# Fitting a nanobody to a loop-rich surface of an S26 peptidase

A surface made mostly of loops poses an awkward chemical problem. Exposed backbone and charged side chains lie beside small nonpolar patches, and a binder has to cover those patches without stranding polar groups away from water. The target here is a peptidase S26 domain-containing protein from Streptosporangiales, possibly just one domain of it.

Target sequence: MRSRLHRRLLLLVVPLAASALLVARRRLVVVRVRGTSMVPTLQPGDRVLLRRAPAERLRRGQIVVLEPIGLEGQWGTGPLPDPAAADWLVKRIAAMPGDPVPEEVVDQQGLPAGTVVPPGQLVVLGDGVHSSDSRVWGYVPFDRVLGVMLRPLSSMS

Starting nanobody (VHH): QVQLQESGGGLVQAGGSLTLSCAVSGLTSILNDIGWFRQAPGKEREFVAAIQLIKGKTYYTDSVKGRFTISRDNAKNTVFLQMNSLKPEDTAVYYCAATDKYLGDDIDDLGLWDYWGQGTQVTVSS

In silico complex, binder last:
């Protein structure tokens, strides 16, 4: 009978499935929303499922998760920290490279009228009225983005 | 979770000086502003001063301009309020506060400040 063959197939399929699951888990991250910058779209305490994303897959209107700007307005460099060990901010992409910089960012940053977003940079805004975002920080480098929100998980049992 | 701990309060003669400190700990990377409020007996809590952590912009209520200076230690999450030329009307409990919000003209709106310390008493005698 084929019991030894079925056992050999299971010995191959189980490690492949486990490897695929491990790869998928590296690309999918859950982050808890901190603060009120995305109200009413997201509430404090909400969980969001995000996909880690390369720069070329970012689009205006997406909700992104990013490493906070440091003291004195300095962005980090190099690899992002472990998602479980770091703090993250959640914001909406308002402008991509080549897009016009939004007027309130132009005004707050003292930029010339008609300025466009430079290569490798984003403009992000929170949906909340008092969001601290590119109005304060200016441009956000692509390499500070952890990923793109796929959907909220909040209020789900 | 953000925790704020004030220190440096006390009794001082009119015309004297005090420095208040606010040690900030916990989830500090999301903060935009740290500031000071005060509450005199029988009065509502009022804005005193604030500093924006990213650009270093400072804000003061009119009654303290030129006498109080807010600053921070870049190496530590500590904010200071240097209070000079103190007057009896500066007598109050002083509270450190922090927010993740960009407040702009609403810097004096208590409802927009998310985190608060326990307060430290400042008493200015004649």
């Amino acid at each position: 009978m084929r019991s030894r063959l079925h056992r050999r197939l299971l010995l191959l399929v189980v490690p492949l499935a486990a490897s695929a699951l491990l790869v998928a888990r590296r690309r999918l991250v859950v982050v808890r929303v901190r603060g009120t910058s995305m109200v009413p779209t997201l509430q404090p305490g909400d969980r969001v499922l995000l996909r880690r994303a390369p720069a070329e897959r970012l689009r205006r209107g997406q909700i992104v998760v990013l490493e906070p700007i440091g003291l004195e307005g300095q962005w980090g460099t190099g690899p992002l920290p472990d998602p479980a060990a770091a703090d993250w901010l959640v914001k909406r992409i308002a402008a991509m490279p080549g897009d016009p910089v939004p007027e309130e960012v132009v005004d707050q940053q003292g930029l010339p009228a008609g300025t466009v977003v430079p290569p490798g940079q984003l403009v992000v805004l929170g949906d909340g009225v008092h969001s601290s975002d590119s109005r304060v920080w200016g441009y956000v480098p692509f390499d500070r983005v952890l990923g793109v929100m796929l959907r909220p998980l909040s209020s789900m049992s | 979770q953000v925790q704020l701990q004030e220190s440096g309060g006390g009794l001082v003669q009119a015309g004297g000086s005090l420095t208040l400190s606010c040690a900030v700990s916990g989830l500090t990377s999301i903060l935009n502003d740290i500031g000071w409020f005060r509450q005199a007996p029988g009065k509502e809590r009022e804005f005193v001063a604030a500093i924006q952590l990213i650009k270093g912009k400072t804000y003061y209520t009119d009654s303290v301009k030129g006498r109080f200076t807010i600053s921070r230690d870049n190496a530590k999450n500590t904010v200071f309020l240097q209070m000079n030329s103190l007057k009896p009307e500066d007598t109050a409990v002083y509270y450190c506060a922090a927010t993740d919000k960009y407040l702009g003209d609403d810097i004096d709106d208590l409802g927009l400040w998310d985190y608060w310390g326990q307060g430290t008493q400042v008493t200015v005698s004649s």

All structures and outcomes here are computed, not measured in an assay. Numbering is sequential along each chain and follows no antibody scheme.

At the start, the binder's CDR1 lies against target R34, P68, D87, L89 and S132. CDR2 meets target I69, G73 and V136, while CDR3 reaches target T36, Q108, H130, S132 and V136. Every substitution is in the binder, and each mutant is built on and compared with the reference, the best design up to that point.

## 1. S29Y

S29Y is predicted to stabilize the complex. The CDR1 serine packs against target P68 and D87 and hydrogen-bonds to D87. Tyrosine gives up that bond but keeps both packing partners and extends to target L89, which binder I30 stops touching. The ring's broader surface probably outweighs one small polar contact. This mutant becomes the reference.

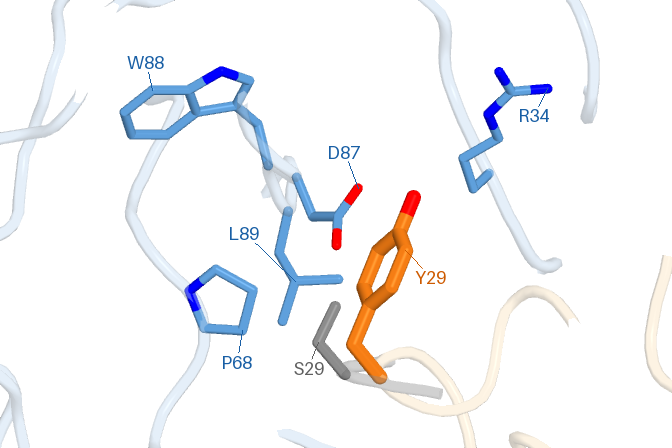
S29Y near target P68, D87 and L89, with the old side chain in gray, the new one in orange and target residues in blue. Throughout, dashed lines are the polar contacts of just the one model drawn; the discussion ignores those that don't recur across predictions.

## 2. Y29S, K101G, I107T

With Y29S, K101G and I107T, the design ranks far lower. No reliable pose emerges, so the new contacts are unknown. The substitutions remove the tyrosine ring from target P68, D87 and L89, and the CDR3 lysine side chain from target H130. Binder I107 has no consistent partner to lose. Mutant 1 suggests that the serine accounts for some of the drop, and glycine may also loosen CDR3.

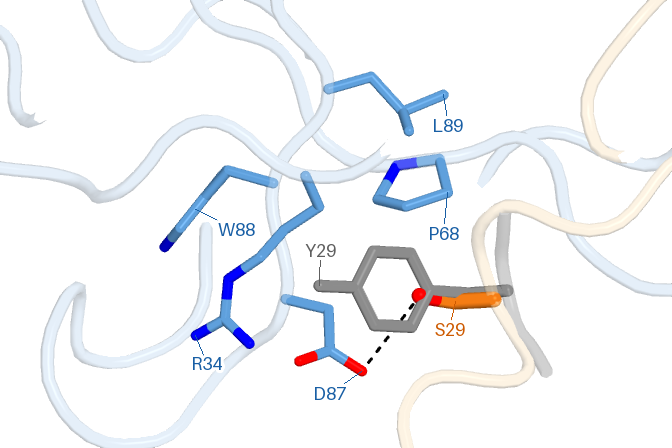
Y29S beside target P68, D87 and L89.

## 3. I30F, Q52R, Y102F

The combination of I30F, Q52R and Y102F ranks higher. In CDR1, F30 keeps the isoleucine's contact with target R34 and adds G35, where the lack of a side chain may let a ring approach closely. CDR2 position 52 only grazes target V136, before and after.

In CDR3, F102 loses the tyrosine's hydrogen bond to target Q108 but still packs on Q108, S132 and V136, adds R135, and keeps its backbone-to-backbone bond with H130. Binder K55 also gains a backbone bond with target L71. The credit cannot be divided among the substitutions, and all three enter the reference.

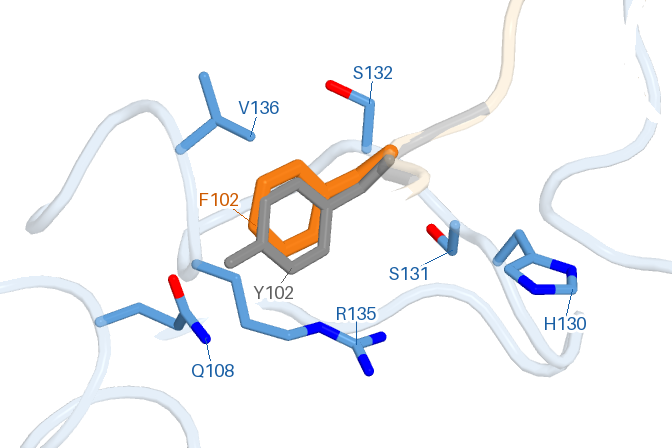
Y102F among target Q108, H130, S132, R135 and V136.

## 4. Y29F, L53F, F102Y

Together, Y29F, L53F and F102Y are predicted to destabilize the complex. The pose shifts. Binder Y29, which in the reference packs on target R34, D87 and L89, becomes a phenylalanine that merely brushes L71. In CDR2, F53 packs on target E72, where leucine only skims L71. The restored hydroxyl of Y102 is accompanied by a hydrogen bond to target E104, but binder L27 and F30 both leave target R34. The new contacts apparently do not make up for displacing CDR1.

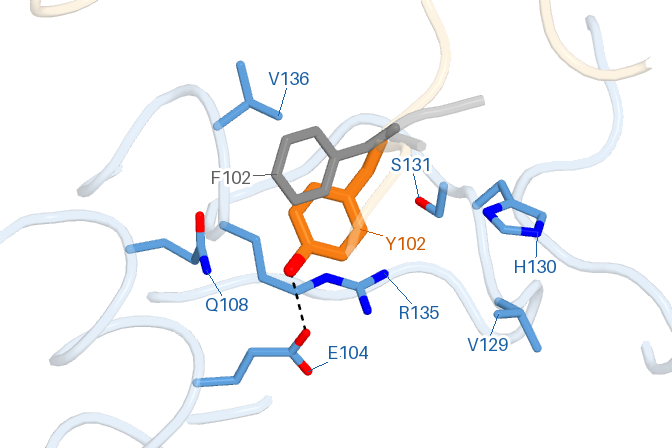
F102Y with target E104, Q108, H130, R135 and V136.

## 5. L53I, K55R, L112H

The mutant carrying L53I, K55R and L112H ranks lower. Again the binder moves. I53 has no consistent contact, and R55 packs on target Q109 in place of the lysine's contacts with L71 and G73. In CDR3, H112 touches target H130 as leucine does. Binder Y29 loses target D87 and L89, so part of the cost may arise away from the substituted positions.

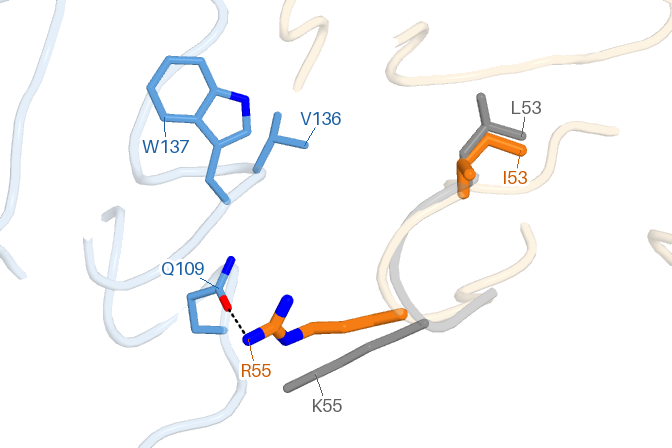
K55R and L53I with target Q109, V136 and W137, the old binder laid onto the new pose.

## 6. L110P

L110P leaves the ranking about unchanged. Neither residue at this CDR3 position makes a lasting contact with the target. Proline restricts the backbone, but the loop seems to accommodate it here. The reference keeps leucine.

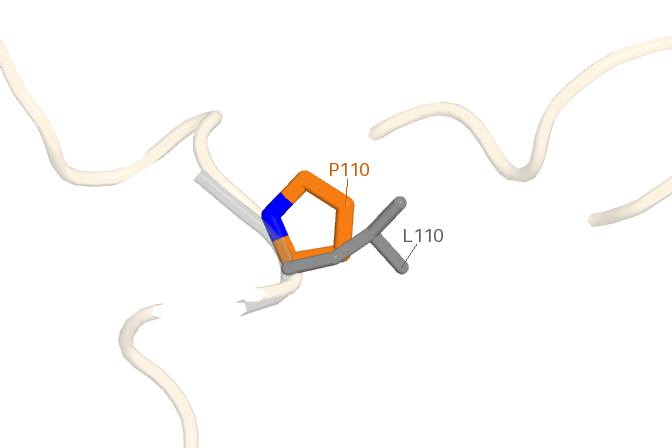
L110P, with no target residue close enough to be drawn.

## 7. L27Y, Y29R, R52N

A large destabilization is predicted for L27Y, Y29R and R52N. Y27 keeps the leucine's packing on target R34 and adds D87, while position 52 stays at the edge of target V136. R29 leaves the tyrosine's partners, target R34, D87 and L89, to form a salt bridge with E67 and a hydrogen bond to the P68 backbone. Binder K55 also loses target L71 and G73. An exposed salt bridge competes with water and may be poor compensation for these losses.

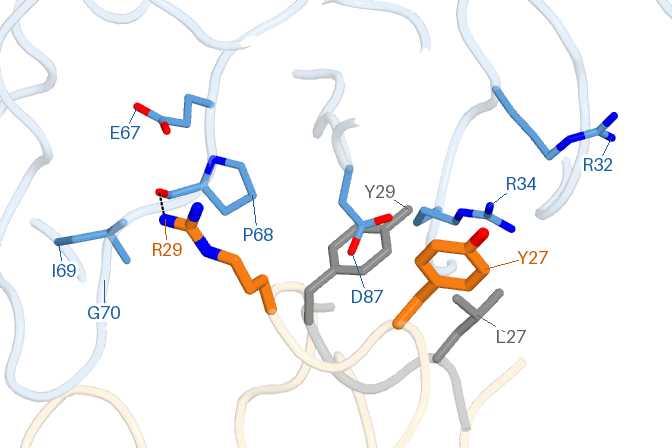
Y29R and L27Y near target R34, E67, P68 and D87.

## 8. F30V, F102P

F30V with F102P ranks far below the reference. The binder cannot be placed with confidence. Two rings are gone, one from target R34 and G35 and one from target Q108, S132, R135 and V136. Proline also has no backbone NH to donate, which could disrupt the pairing with target H130. Either substitution could be responsible.

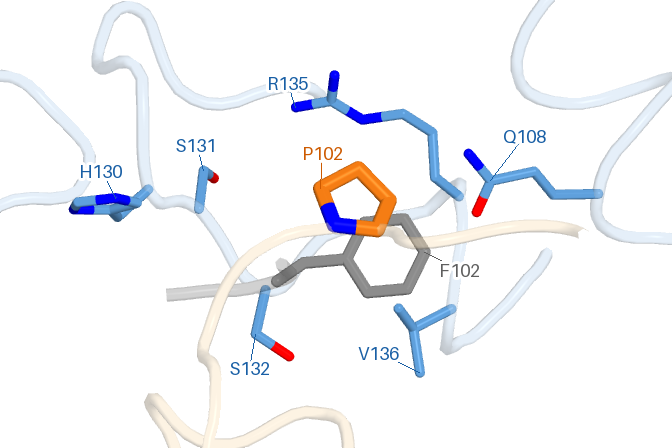
F102P with target Q108, H130, S132, R135 and V136.

## 9. K55R

On its own, K55R has no appreciable effect on the ranking. Arginine preserves the backbone bond with target L71 and the packing on G73, and adds hydrogen bonds to the backbones of G73 and V136. These bring no evident gain, perhaps because they replace bonds to water. Lysine stays in the reference.

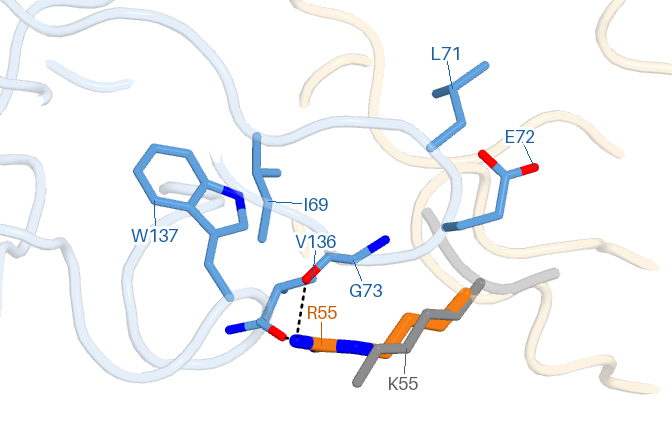
K55R alongside target L71, G73 and V136.

## 10. L53I

L53I ranks about level with the reference. Both isomers make only glancing contact with target L71, so moving the branch changes little, and leucine is retained. Since L53I and K55R are each neutral alone, the drop in mutant 5 points to L112H or to an effect of the combination.

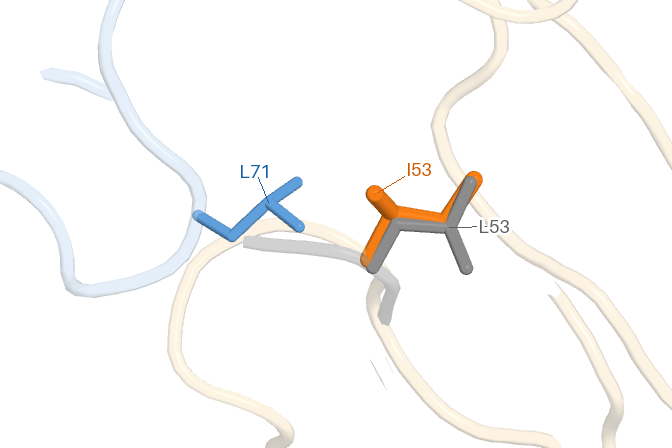
L53I next to target L71.

## 11. Y29S, R52Q

Reverting two positions with Y29S and R52Q is predicted to destabilize the complex greatly. S29 regains its hydrogen bond to target D87 but lacks the ring's packing on R34, D87 and L89. Q52 sits more closely against target V136 than arginine does. Binder F30 leaves target G35 for D87, W88 and L89, and binder K55 loses target L71 and G73. In light of mutant 1, Y29 may help hold its neighbor in place, though a contribution from R52 remains possible.

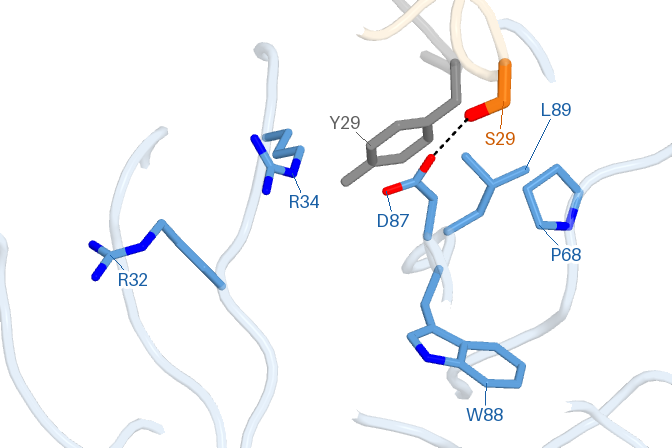
Y29S near target R34, D87, W88 and L89.

## 12. Y29R, L53A, F102I

The ranking falls sharply with Y29R, L53A and F102I. In a shifted pose, R29 lies near the like charge of target R34, one of the tyrosine's packing partners. A53 loses the leucine's faint contact with target L71. I102 keeps the backbone bond with target H130 and touches R135 and V136, but no longer Q108 or S132. Binder L27 and F30 both leave target R34. Charge repulsion may contribute, although R29 also appears in a poorly ranked design when it finds a salt bridge.

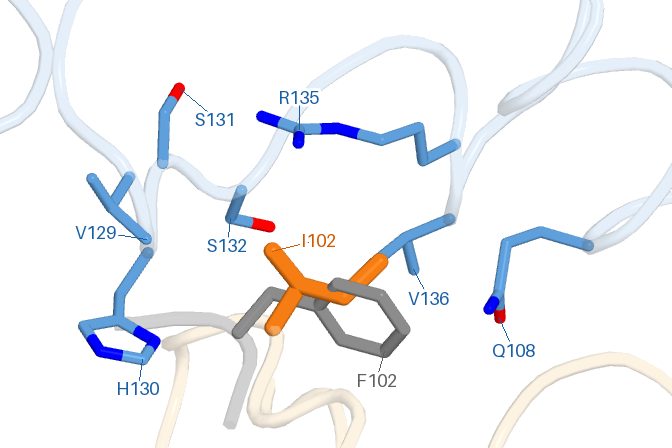
F102I among target H130, S131, R135 and V136.

## 13. F30W, L112I

F30W and L112I bring a large predicted destabilization. Tryptophan touches the same target residues as phenylalanine, R34 and G35, while I112 all but loses the leucine's contact with target H130. These small differences do not explain so large a drop.

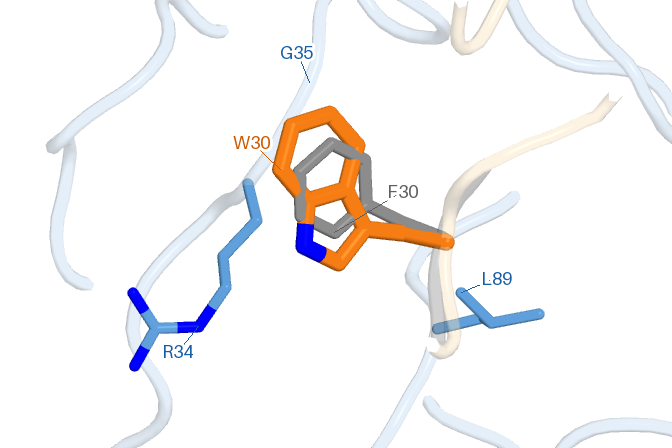
F30W against target R34 and G35.

## 14. I54V, G104P

Combining I54V and G104P is predicted to stabilize the complex. In CDR2, the smaller valine still packs on target I69. In CDR3, P104 just reaches target Q108, where glycine has no regular contact, and framework N74 of the binder gains a hydrogen bond to target E72. Replacing flexible glycine with proline may steady the loop that carries F102, but neither substitution is tested alone. Both join the reference.

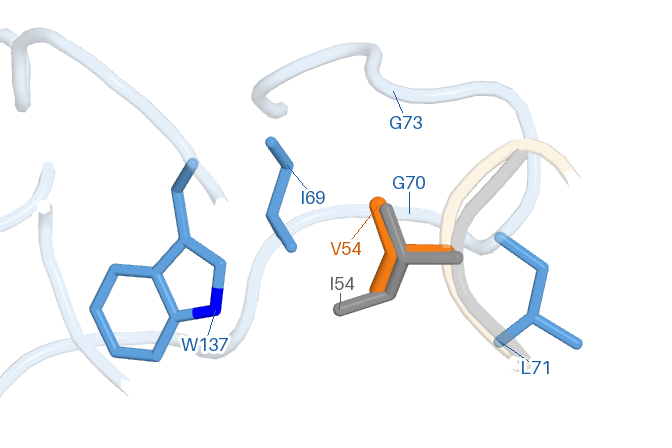
I54V beside target I69, L71 and G73.

## 15. R52V, F102H

With R52V and F102H, the design ranks lower. Position 52 remains marginal to target V136. H102 keeps the backbone bond with target H130 and the packing on S132 and V136, but trades packing on Q108 and R135 for a hydrogen bond to Q108. Binder R72, in the framework, gains a salt bridge with target E72. The smaller, more polar ring may cover this patch less well, though R52V could share the cost.

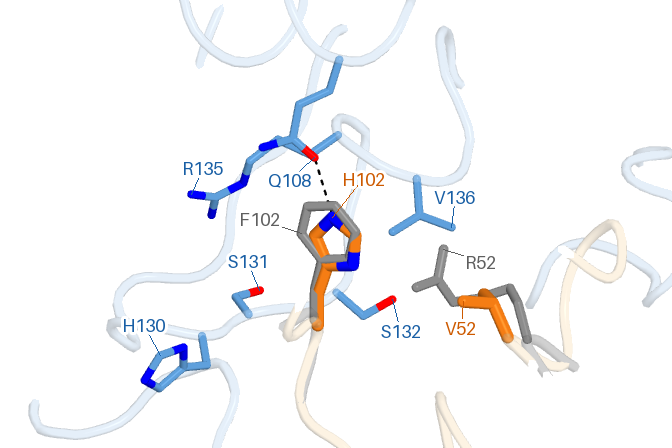
F102H and R52V with target Q108, H130, S132 and V136.

## 16. L27D, N32L, F102T

L27D, N32L and F102T together rank far lower. In CDR1, D27 replaces packing on target R34 with a salt bridge, and L32 adds contact with target V136 but loses the asparagine's hydrogen bond to S132. T102 gives up all the ring's packing and the backbone pairing, retaining only a slight touch on target H130. That is the most extensive loss of contact and a plausible main cause.

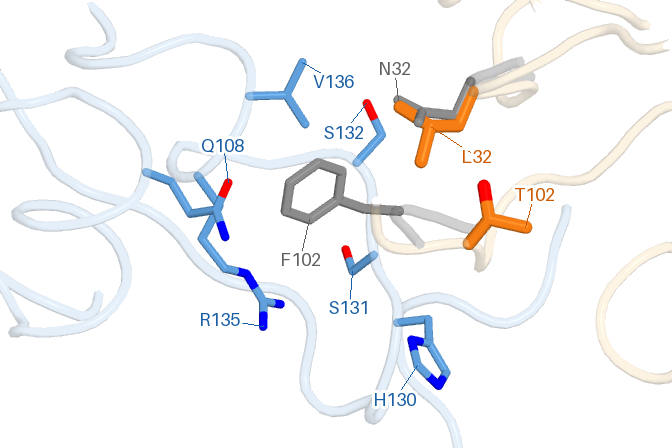
F102T and N32L near target H130, S132 and V136.

## What the predictions favor at this site

The best design is mutant 14, which carries S29Y, I30F, Q52R, I54V, Y102F and G104P. It ranks far above the start, with a confidently predicted interface.

Final sequence: QVQLQESGGGLVQAGGSLTLSCAVSGLTYFLNDIGWFRQAPGKEREFVAAIRLVKGKTYYTDSVKGRFTISRDNAKNTVFLQMNSLKPEDTAVYYCAATDKFLPDDIDDLGLWDYWGQGTQVTVSS

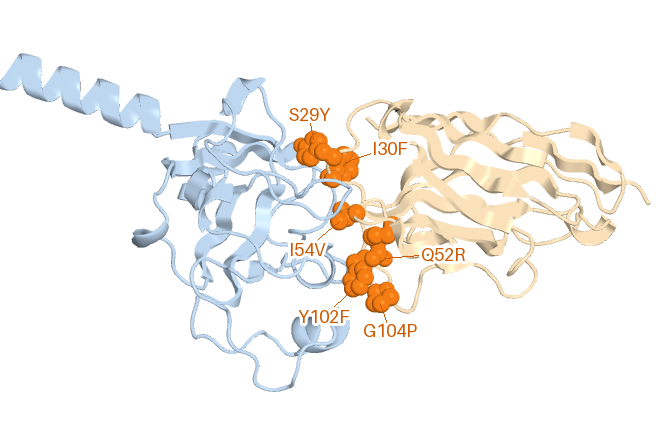
The whole final complex, with the target in pale blue, the binder in pale orange and side chains that differ from the start as orange spheres.

The predictions favor aromatic packing in two places. In CDR1, Y29 covers target R34, D87 and L89, and is the only gain traced to a single substitution. Beside it, F30 lies on target R34 and G35. In CDR3, F102 spans target Q108, S132, R135 and V136 while its backbone pairs with H130. Every mutant that replaces Y29, F30 or F102 ranks lower, though each also carries other substitutions.

Around these rings, the favored design places leucine at 27 against target R34, asparagine at 32 to bond with target S132, and aspartate at 100 to bond with target T36. Binder K101, L103 and L112 pack on target H130. In CDR2, a small hydrophobic residue at 54 meets target I69, and the backbone at 55 pairs with target L71. Proline at 104 may help by stiffening CDR3. Isoleucine at 53, arginine at 55 and proline at 110 are each tolerated without benefit.

The patterns to avoid are serine or arginine at 29, a smaller or more polar residue at 102, and combinations that pull CDR1 off target R34. Nor does the mutant with a larger ring at 30 fare well. At this site, the predictions give little reason to trade well-placed packing for an extra hydrogen bond or salt bridge.